Fitting a nanobody to a DUF523 protein

This site on a DUF523 domain-containing protein from Bacillota poses a problem of mixed chemistry. Glutamates and arginines lie among nonpolar side chains and an exposed strand edge, so a binder has to accommodate both charges while covering greasy surface.

The target sequence is: MEVLVQKGYGILQLPCPETLALGICRPPMNYDDYNTTEHRKLCERLCDIPVQMIRRHHEAGDTLVGMIGIQDSPNCAISGRRGVFMEILLEQLEKVSLPLPRIEVPVEYSEGKPEVQTAFLHELDQWIKEND

The starting nanobody is: DVQLVESGGGLVQPGGSLRLSCAASGDFLDVNNMGWYRQAPGKQRELVATISDSGYIRYADSVKGRFTISRDNAKNTVYLQMNSLRPEDTAVYYCNADVALRPRRYFDYWGQGTLVTVSS

Modelled complex:
Amino acid sequence: MEVLVQKGYGILQLPCPETLALGICRPPMNYDDYNTTEHRKLCERLCDIPVQMIRRHHEAGDTLVGMIGIQDSPNCAISGRRGVFMEILLEQLEKVSLPLPRIEVPVEYSEGKPEVQTAFLHELDQWIKEND
Amino acid sequence: DVQLVESGGGLVQPGGSLRLSCAASGDFLDVNNMGWYRQAPGKQRELVATISDSGYIRYADSVKGRFTISRDNAKNTVYLQMNSLRPEDTAVYYCNADVALRPRRYFDYWGQGTLVTVSS
């Protein structure tokens, strides 16, 4: 995120459903642990403000570059088994006719592999330029 | 460019069956999620079913037990078997695919829709 701020891009940081539901000292959990009625209702509530902010930026004529997902995240994955939060957010954006292009952080980035981190940041920069 | 071509819509009596298919073609790297949405007159487009490239499936509650989604990854084709059709299933059915033109970069593509009418 620091790299994006230095290049002058606006960042909408979405609320973390895992922290709000389970707190900072939570156990590791998988998709099935989050695929509950209670968690899906939380995700729906957490989408209200972000979807409204995206709509207001669109109405103001701002360029909406896209969204960032996280590979293998039970809430934020785009590919494979789509994360619970990502499913709900994309459905709500479709309902207001604001589908966005998406890029996914590879799981190896989160594992701290420097060559993957450098390559992904380059891909991110190129993807932003393609959609700007 | 990516093209989604639906087929299989038509007129059917209540309790009848239809099978929809949709093939993705064009210059792309991979197809992630595929699925079906529908839009009845005067209503918003709604999810019917989705299936991932790994076989994870989700259905709308209104179609569970009556509809079956399946996928042939070699053909980039998604199918929807619709059984026990009801008049409220009448809608234009749209194929959707989440497509990567480059690694890790996804966008939604839509077909033009196929009309399903359930009436006596």

Every structure here is predicted, and every binding outcome is inferred from those structures without measurement. Residues are numbered sequentially along each chain, not by an antibody scheme.

At the start, the binder's third binding loop, CDR3, pairs with the target strand, while CDR1, CDR2 and the framework touch the surrounding surface. Each variant is built on and compared with the incumbent, the best design so far.

Ser54Glu, in CDR2, leaves predicted binding about the same and is dropped. The serine has no stable contact and the glutamate only grazes target Gly80, so the added charge finds no partner.

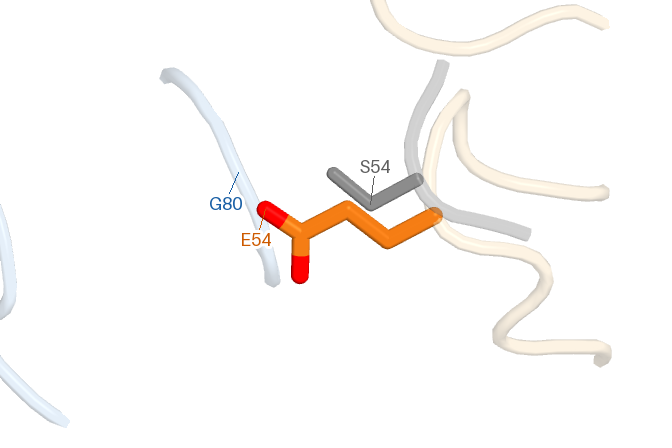
Ser54Glu near target Gly80, with the old side chain gray, the new one orange and target residues blue. Each close-up shows one of several predicted models, with close polar atoms joined by dashes; the text follows the consensus of the predictions, so the two can differ.

Arg58Lys in CDR2 with Tyr106Leu in CDR3 scores below the incumbent. Lysine keeps the salt bridges to target Glu87 and Glu91. Leucine still touches target Ile78 but loses Ser79, and binder Asn32 loses its hydrogen bond to the Ile78 backbone. The ring may support this corner, though neither edit is isolated.

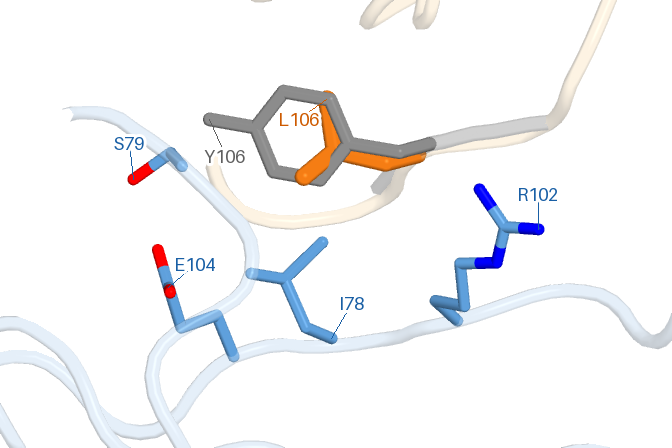
Tyr106Leu with target Ile78, Ser79, Arg102 and Glu104.

Pairing Arg58Lys with Phe107Ile in CDR3 scores level with the incumbent, which stays. Lysine now bridges only to target Glu87, and isoleucine gives up the phenylalanine's contact with target Leu100 and Pro101. The contacts do not explain why these losses are tolerated.

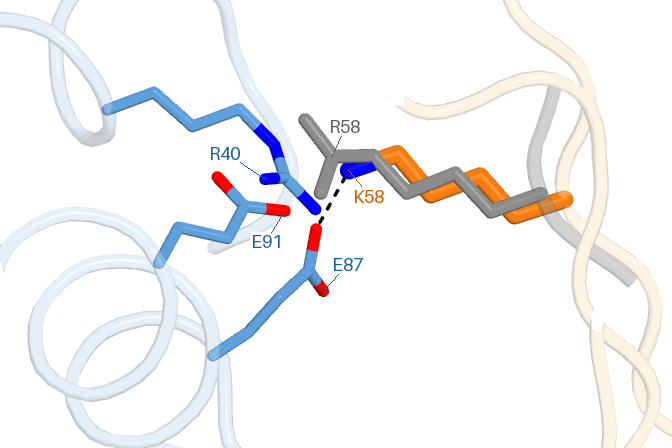
Arg58Lys with target Arg40, Glu87 and Glu91.

Arg105Asp, in CDR3, is predicted to impair binding. Arginine lies against target Ile103 and Trp127, hydrogen bonds to the Glu123 backbone and pairs with Glu130. Aspartate still reaches Trp127 but puts a negative charge beside Glu130, probably turning attraction into repulsion.

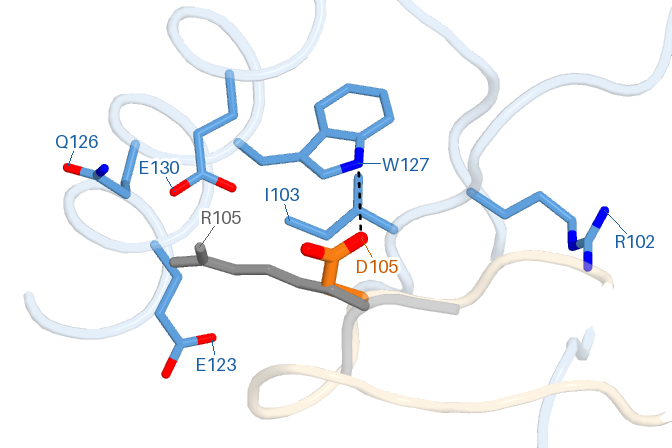
Arg105Asp with target Ile103, Glu123, Trp127 and Glu130.

Arg105Pro also scores below the incumbent. Proline touches target Ile103, Glu123 and Trp127 but makes neither the arginine's hydrogen bond nor its salt bridge, suggesting that packing alone is insufficient here.

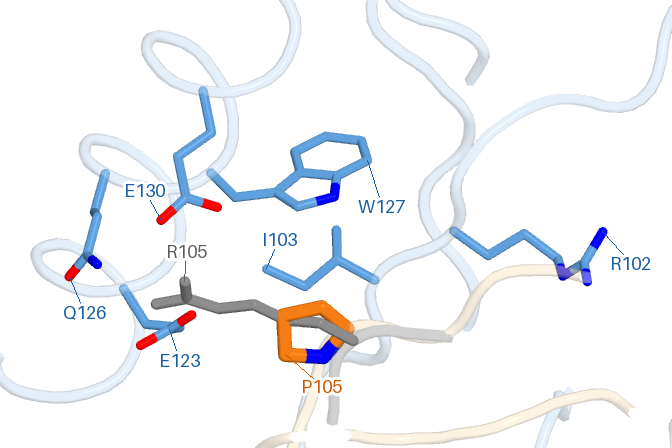
Arg105Pro with target Ile103, Glu123, Trp127 and Glu130.

A variant with Ser52Thr in CDR2 and Arg104Lys and Arg105Lys in CDR3 is far less likely to bind, by the model. The serine only brushes target Gly80, while the arginines pair with target Glu123 and Glu130. No reliable pose emerges after the edits, so preserving charge evidently does not guarantee the fit.

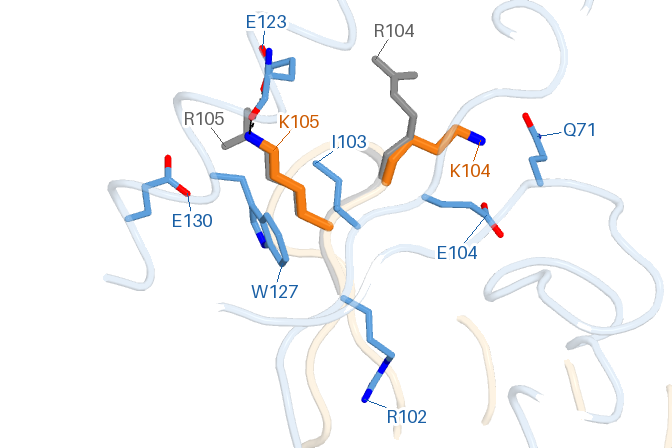
Arg104Lys and Arg105Lys with target Glu104, Glu123, Trp127 and Glu130.

Ser52Tyr and Tyr56Ile in CDR2, together with Arg105Asp, are predicted to diminish binding sharply. They remove the ring resting on target Arg81 and repeat an edit that is unfavorable alone. The binder's placement is too uncertain to read new contacts.

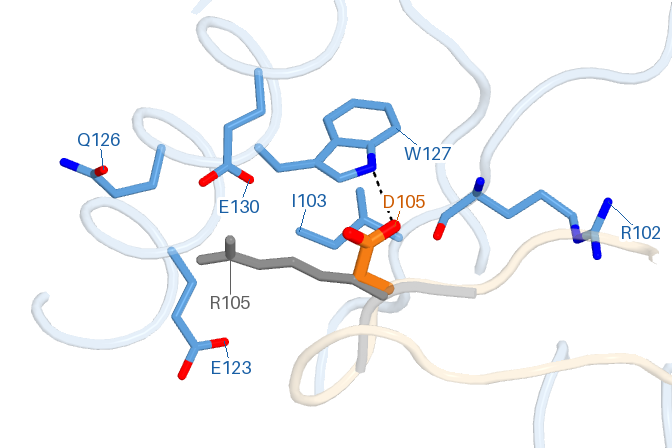
Arg105Asp with target Ile103, Gln126, Trp127 and Glu130.

Asp98Glu, in CDR3, is predicted to improve binding and is carried forward. Both acids form salt bridges with target Arg82 and Arg102. Glutamate's extra methylene may let it reach them more comfortably, though the unchanged contacts cannot confirm that.

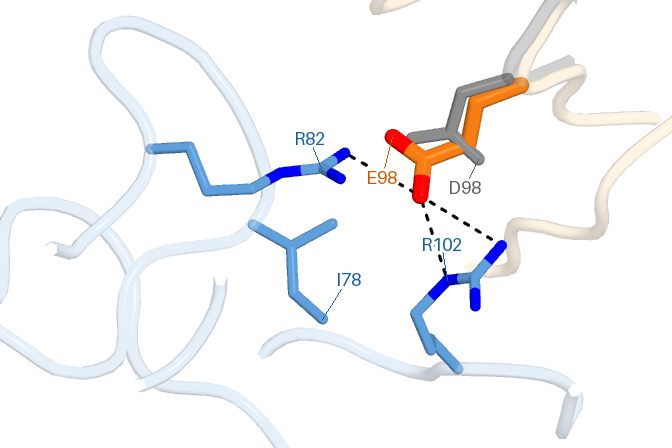
Asp98Glu with target Ile78, Arg82 and Arg102.

Asp30Asn and Asn33Arg in CDR1, plus Arg104His, score above the incumbent, and all three are kept. Binder position 30 has no lasting contact either way. Arg33 settles against target Arg82, which asparagine only skims, despite their like charges. His104 keeps the backbone hydrogen bond to target Glu104 and trades the Glu123 salt bridge for contact with Phe120. The binder's own Arg102 switches from target Glu130 to Glu123, perhaps compensating. No single edit can take the credit.

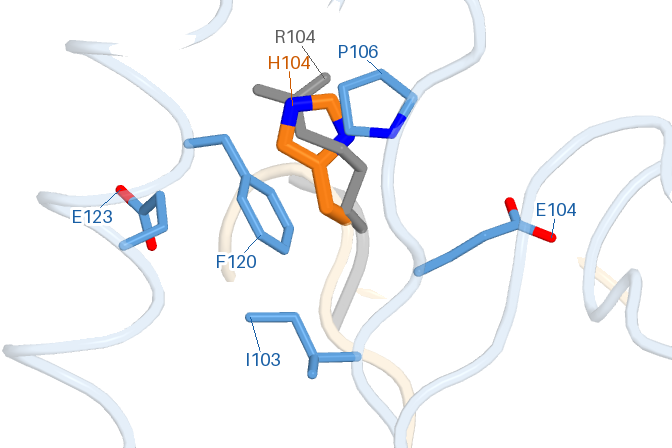
Arg104His with target Glu104, Pro106, Phe120 and Glu123.

Tyr106Val is predicted to diminish binding. The backbone hydrogen bond to target Arg102 survives, but valine leans on that arginine instead of Ile78, and binder Asn32 loses its hold on target Ile78 and Ser79. As with leucine, a smaller side chain seems to unsettle the neighboring loop.

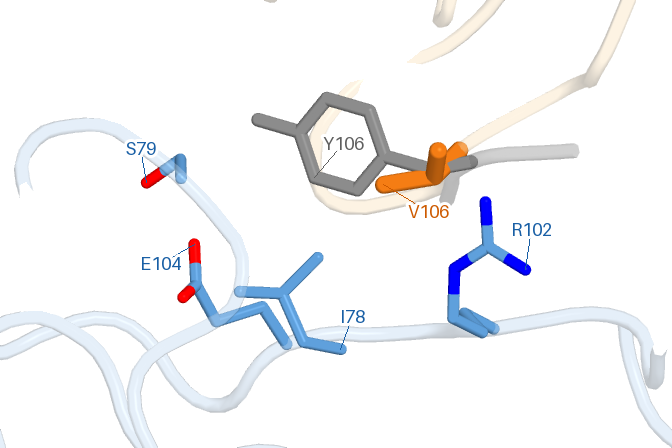
Tyr106Val with target Ile78, Ser79, Arg102 and Glu104.

Combining Asn32His in CDR1 with Glu98Trp and Arg105Leu scores far below the incumbent. The variant cannot be placed with confidence. It replaces the hydrogen bond partner of target Ile78 and removes two charges that make salt bridges, and any of these losses could contribute.

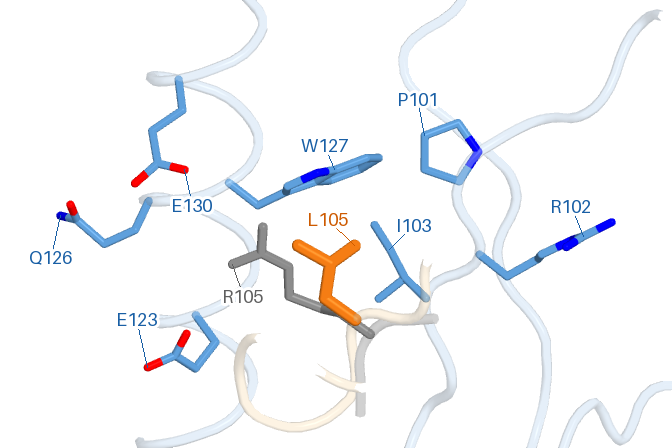
Arg105Leu with target Ile103, Glu123, Trp127 and Glu130.

With Arg33Trp, Tyr56Arg and Arg58Pro, the nanobody is much less likely to bind, by the model, and sits differently. Tryptophan meets target Ser79 and Gly80 instead of Arg82, while the new arginine leaves target Gly80 and Arg81 for Asp72. Proline rests on target Arg81, and its lack of bridges to Glu87 and Glu91 may encourage the shift.

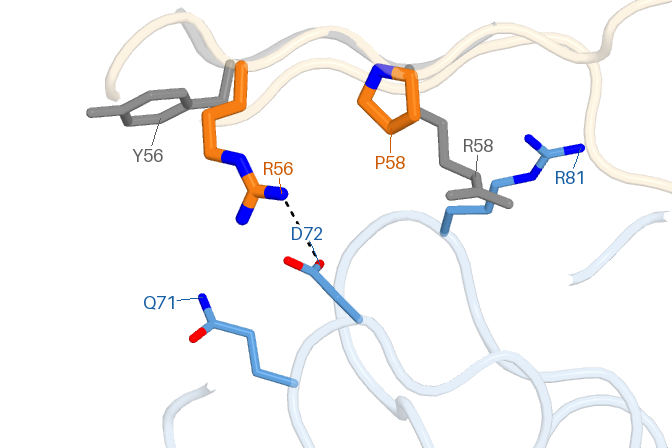
Arg58Pro and Tyr56Arg with target Gln71, Asp72 and Arg81, the old binder overlaid on the new pose.

Val31Ile in CDR1 with Phe107Trp is predicted to boost binding, and this variant becomes the incumbent. Neither valine nor isoleucine makes a steady contact. Tryptophan keeps target Leu100 and Pro101 and extends to Pro99. Covering more of this nonpolar loop is a plausible reason, although the edits are not tested separately.

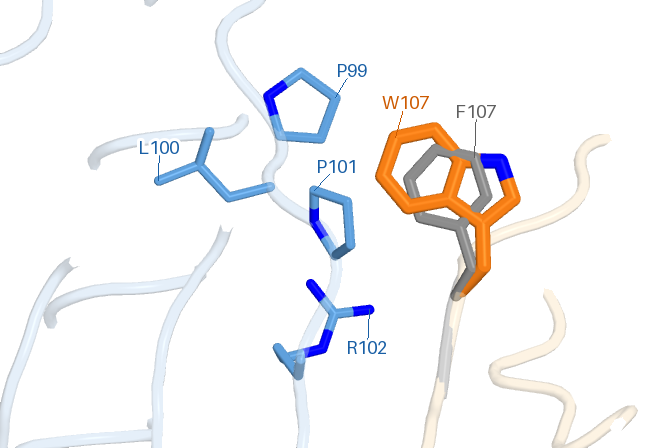
Phe107Trp with target Pro99, Leu100, Pro101 and Arg102.

Tyr56Lys with Glu98Asp scores far below the incumbent. Lysine loses the tyrosine's contact with target Gly80 and brings positive charge against Arg81. Aspartate keeps both salt bridges but undoes the earlier favorable lengthening, so repulsion and shorter reach may both matter.

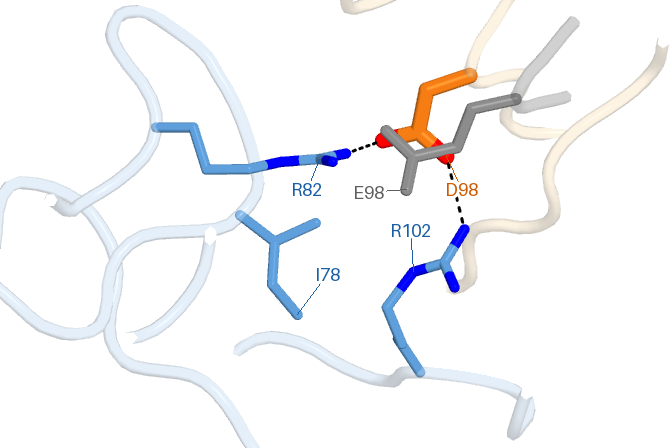
Glu98Asp with target Ile78, Arg82 and Arg102.

Together, Tyr56Leu, Glu98Gln and Trp107Ala are predicted to impair binding severely. Leucine keeps target Arg81 but loses Gly80. Glutamine hydrogen bonds to target Arg82 and the Ile78 backbone in place of the salt bridges, and alanine leaves the proline-rich patch uncovered. The cost probably reflects both lost charge pairing and lost packing.

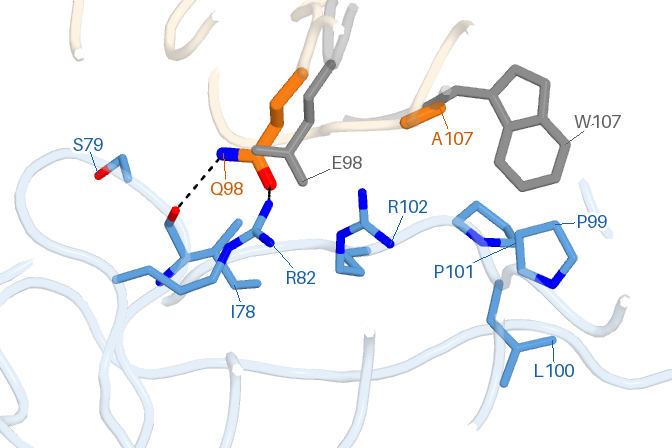
Glu98Gln and Trp107Ala with target Ile78, Arg82 and Pro99 through Arg102.

Arg33Ser, Arg58Asn and Trp107Asn make binding less likely, by the model. Serine hardly reaches target Arg82, binder Asn58 offers a hydrogen bond to target Glu87 in place of salt bridges, and binder Asn107 only skims target Pro101 and Arg102. These smaller polar groups appear to fill the site less well.

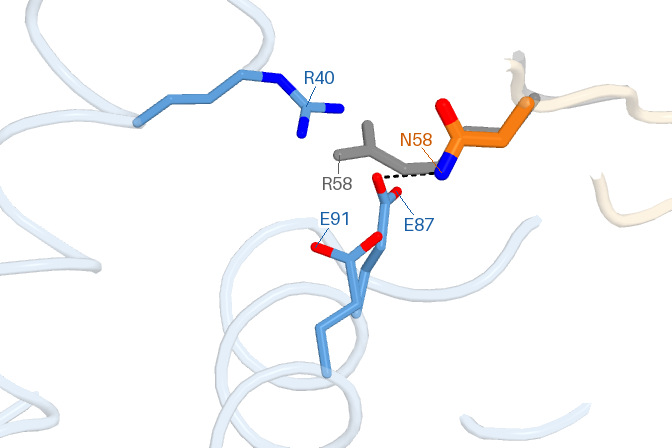
Arg58Asn with target Arg40, Glu87 and Glu91.

Arg105Met with Trp107Leu scores below the incumbent. Methionine preserves contact with target Ile103, Glu123 and Trp127 but cannot form salt bridges with Glu123 or Glu130. Of the tryptophan's partners, leucine retains only target Pro101. Either loss could account for the result.

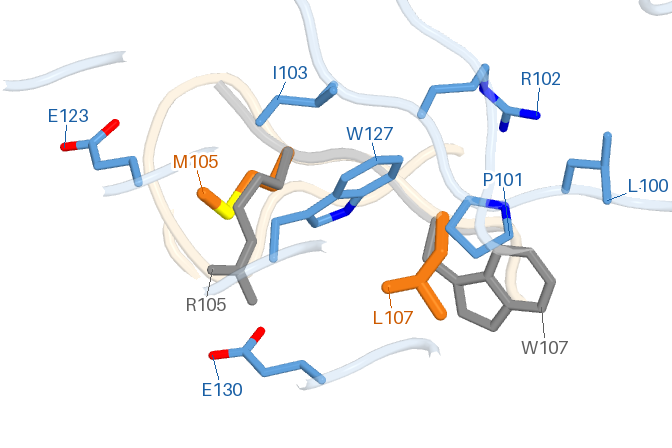
Arg105Met and Trp107Leu with target Leu100, Pro101, Glu123, Trp127 and Glu130.

The best design overall carries Asp30Asn, Val31Ile, Asn33Arg, Asp98Glu, Arg104His and Phe107Trp. It scores far above the starting nanobody, and its interface is predicted with confidence.

Its sequence is: DVQLVESGGGLVQPGGSLRLSCAASGDFLNINRMGWYRQAPGKQRELVATISDSGYIRYADSVKGRFTISRDNAKNTVYLQMNSLRPEDTAVYYCNAEVALRPHRYWDYWGQGTLVTVSS

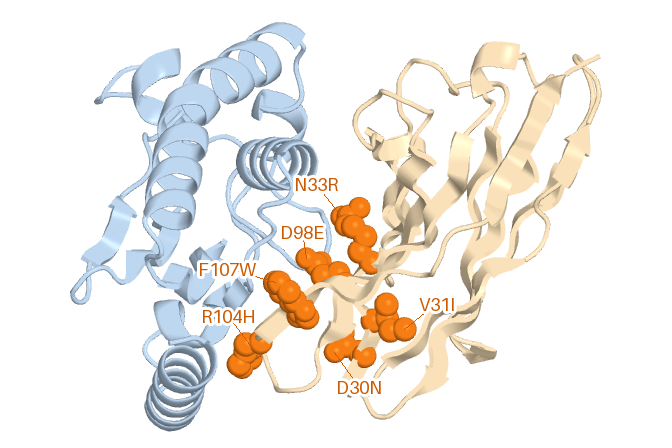
The final complex, with the target pale blue, the binder pale orange and side chains that differ from the start as orange spheres.

The predictions favor a CDR3 that pairs its backbone with the target strand at binder positions 104 and 106 and matches the chemistry on either side. Single edits give the clearest evidence: glutamate at 98 for target Arg82 and Arg102, arginine at 105 to lie along target Trp127 and reach Glu123 and Glu130, and tyrosine at 106 against target Ile78.

Combined edits point less firmly to tryptophan at binder position 107 for the proline-rich loop, histidine at 104 beside target Phe120, tyrosine at 56 against target Arg81, and a long positive side chain at 58 for target Glu87 and Glu91. The predictions disfavor removing the charge at binder position 105, shrinking the ring at 106, and stripping several of these charge pairs and packing contacts at once.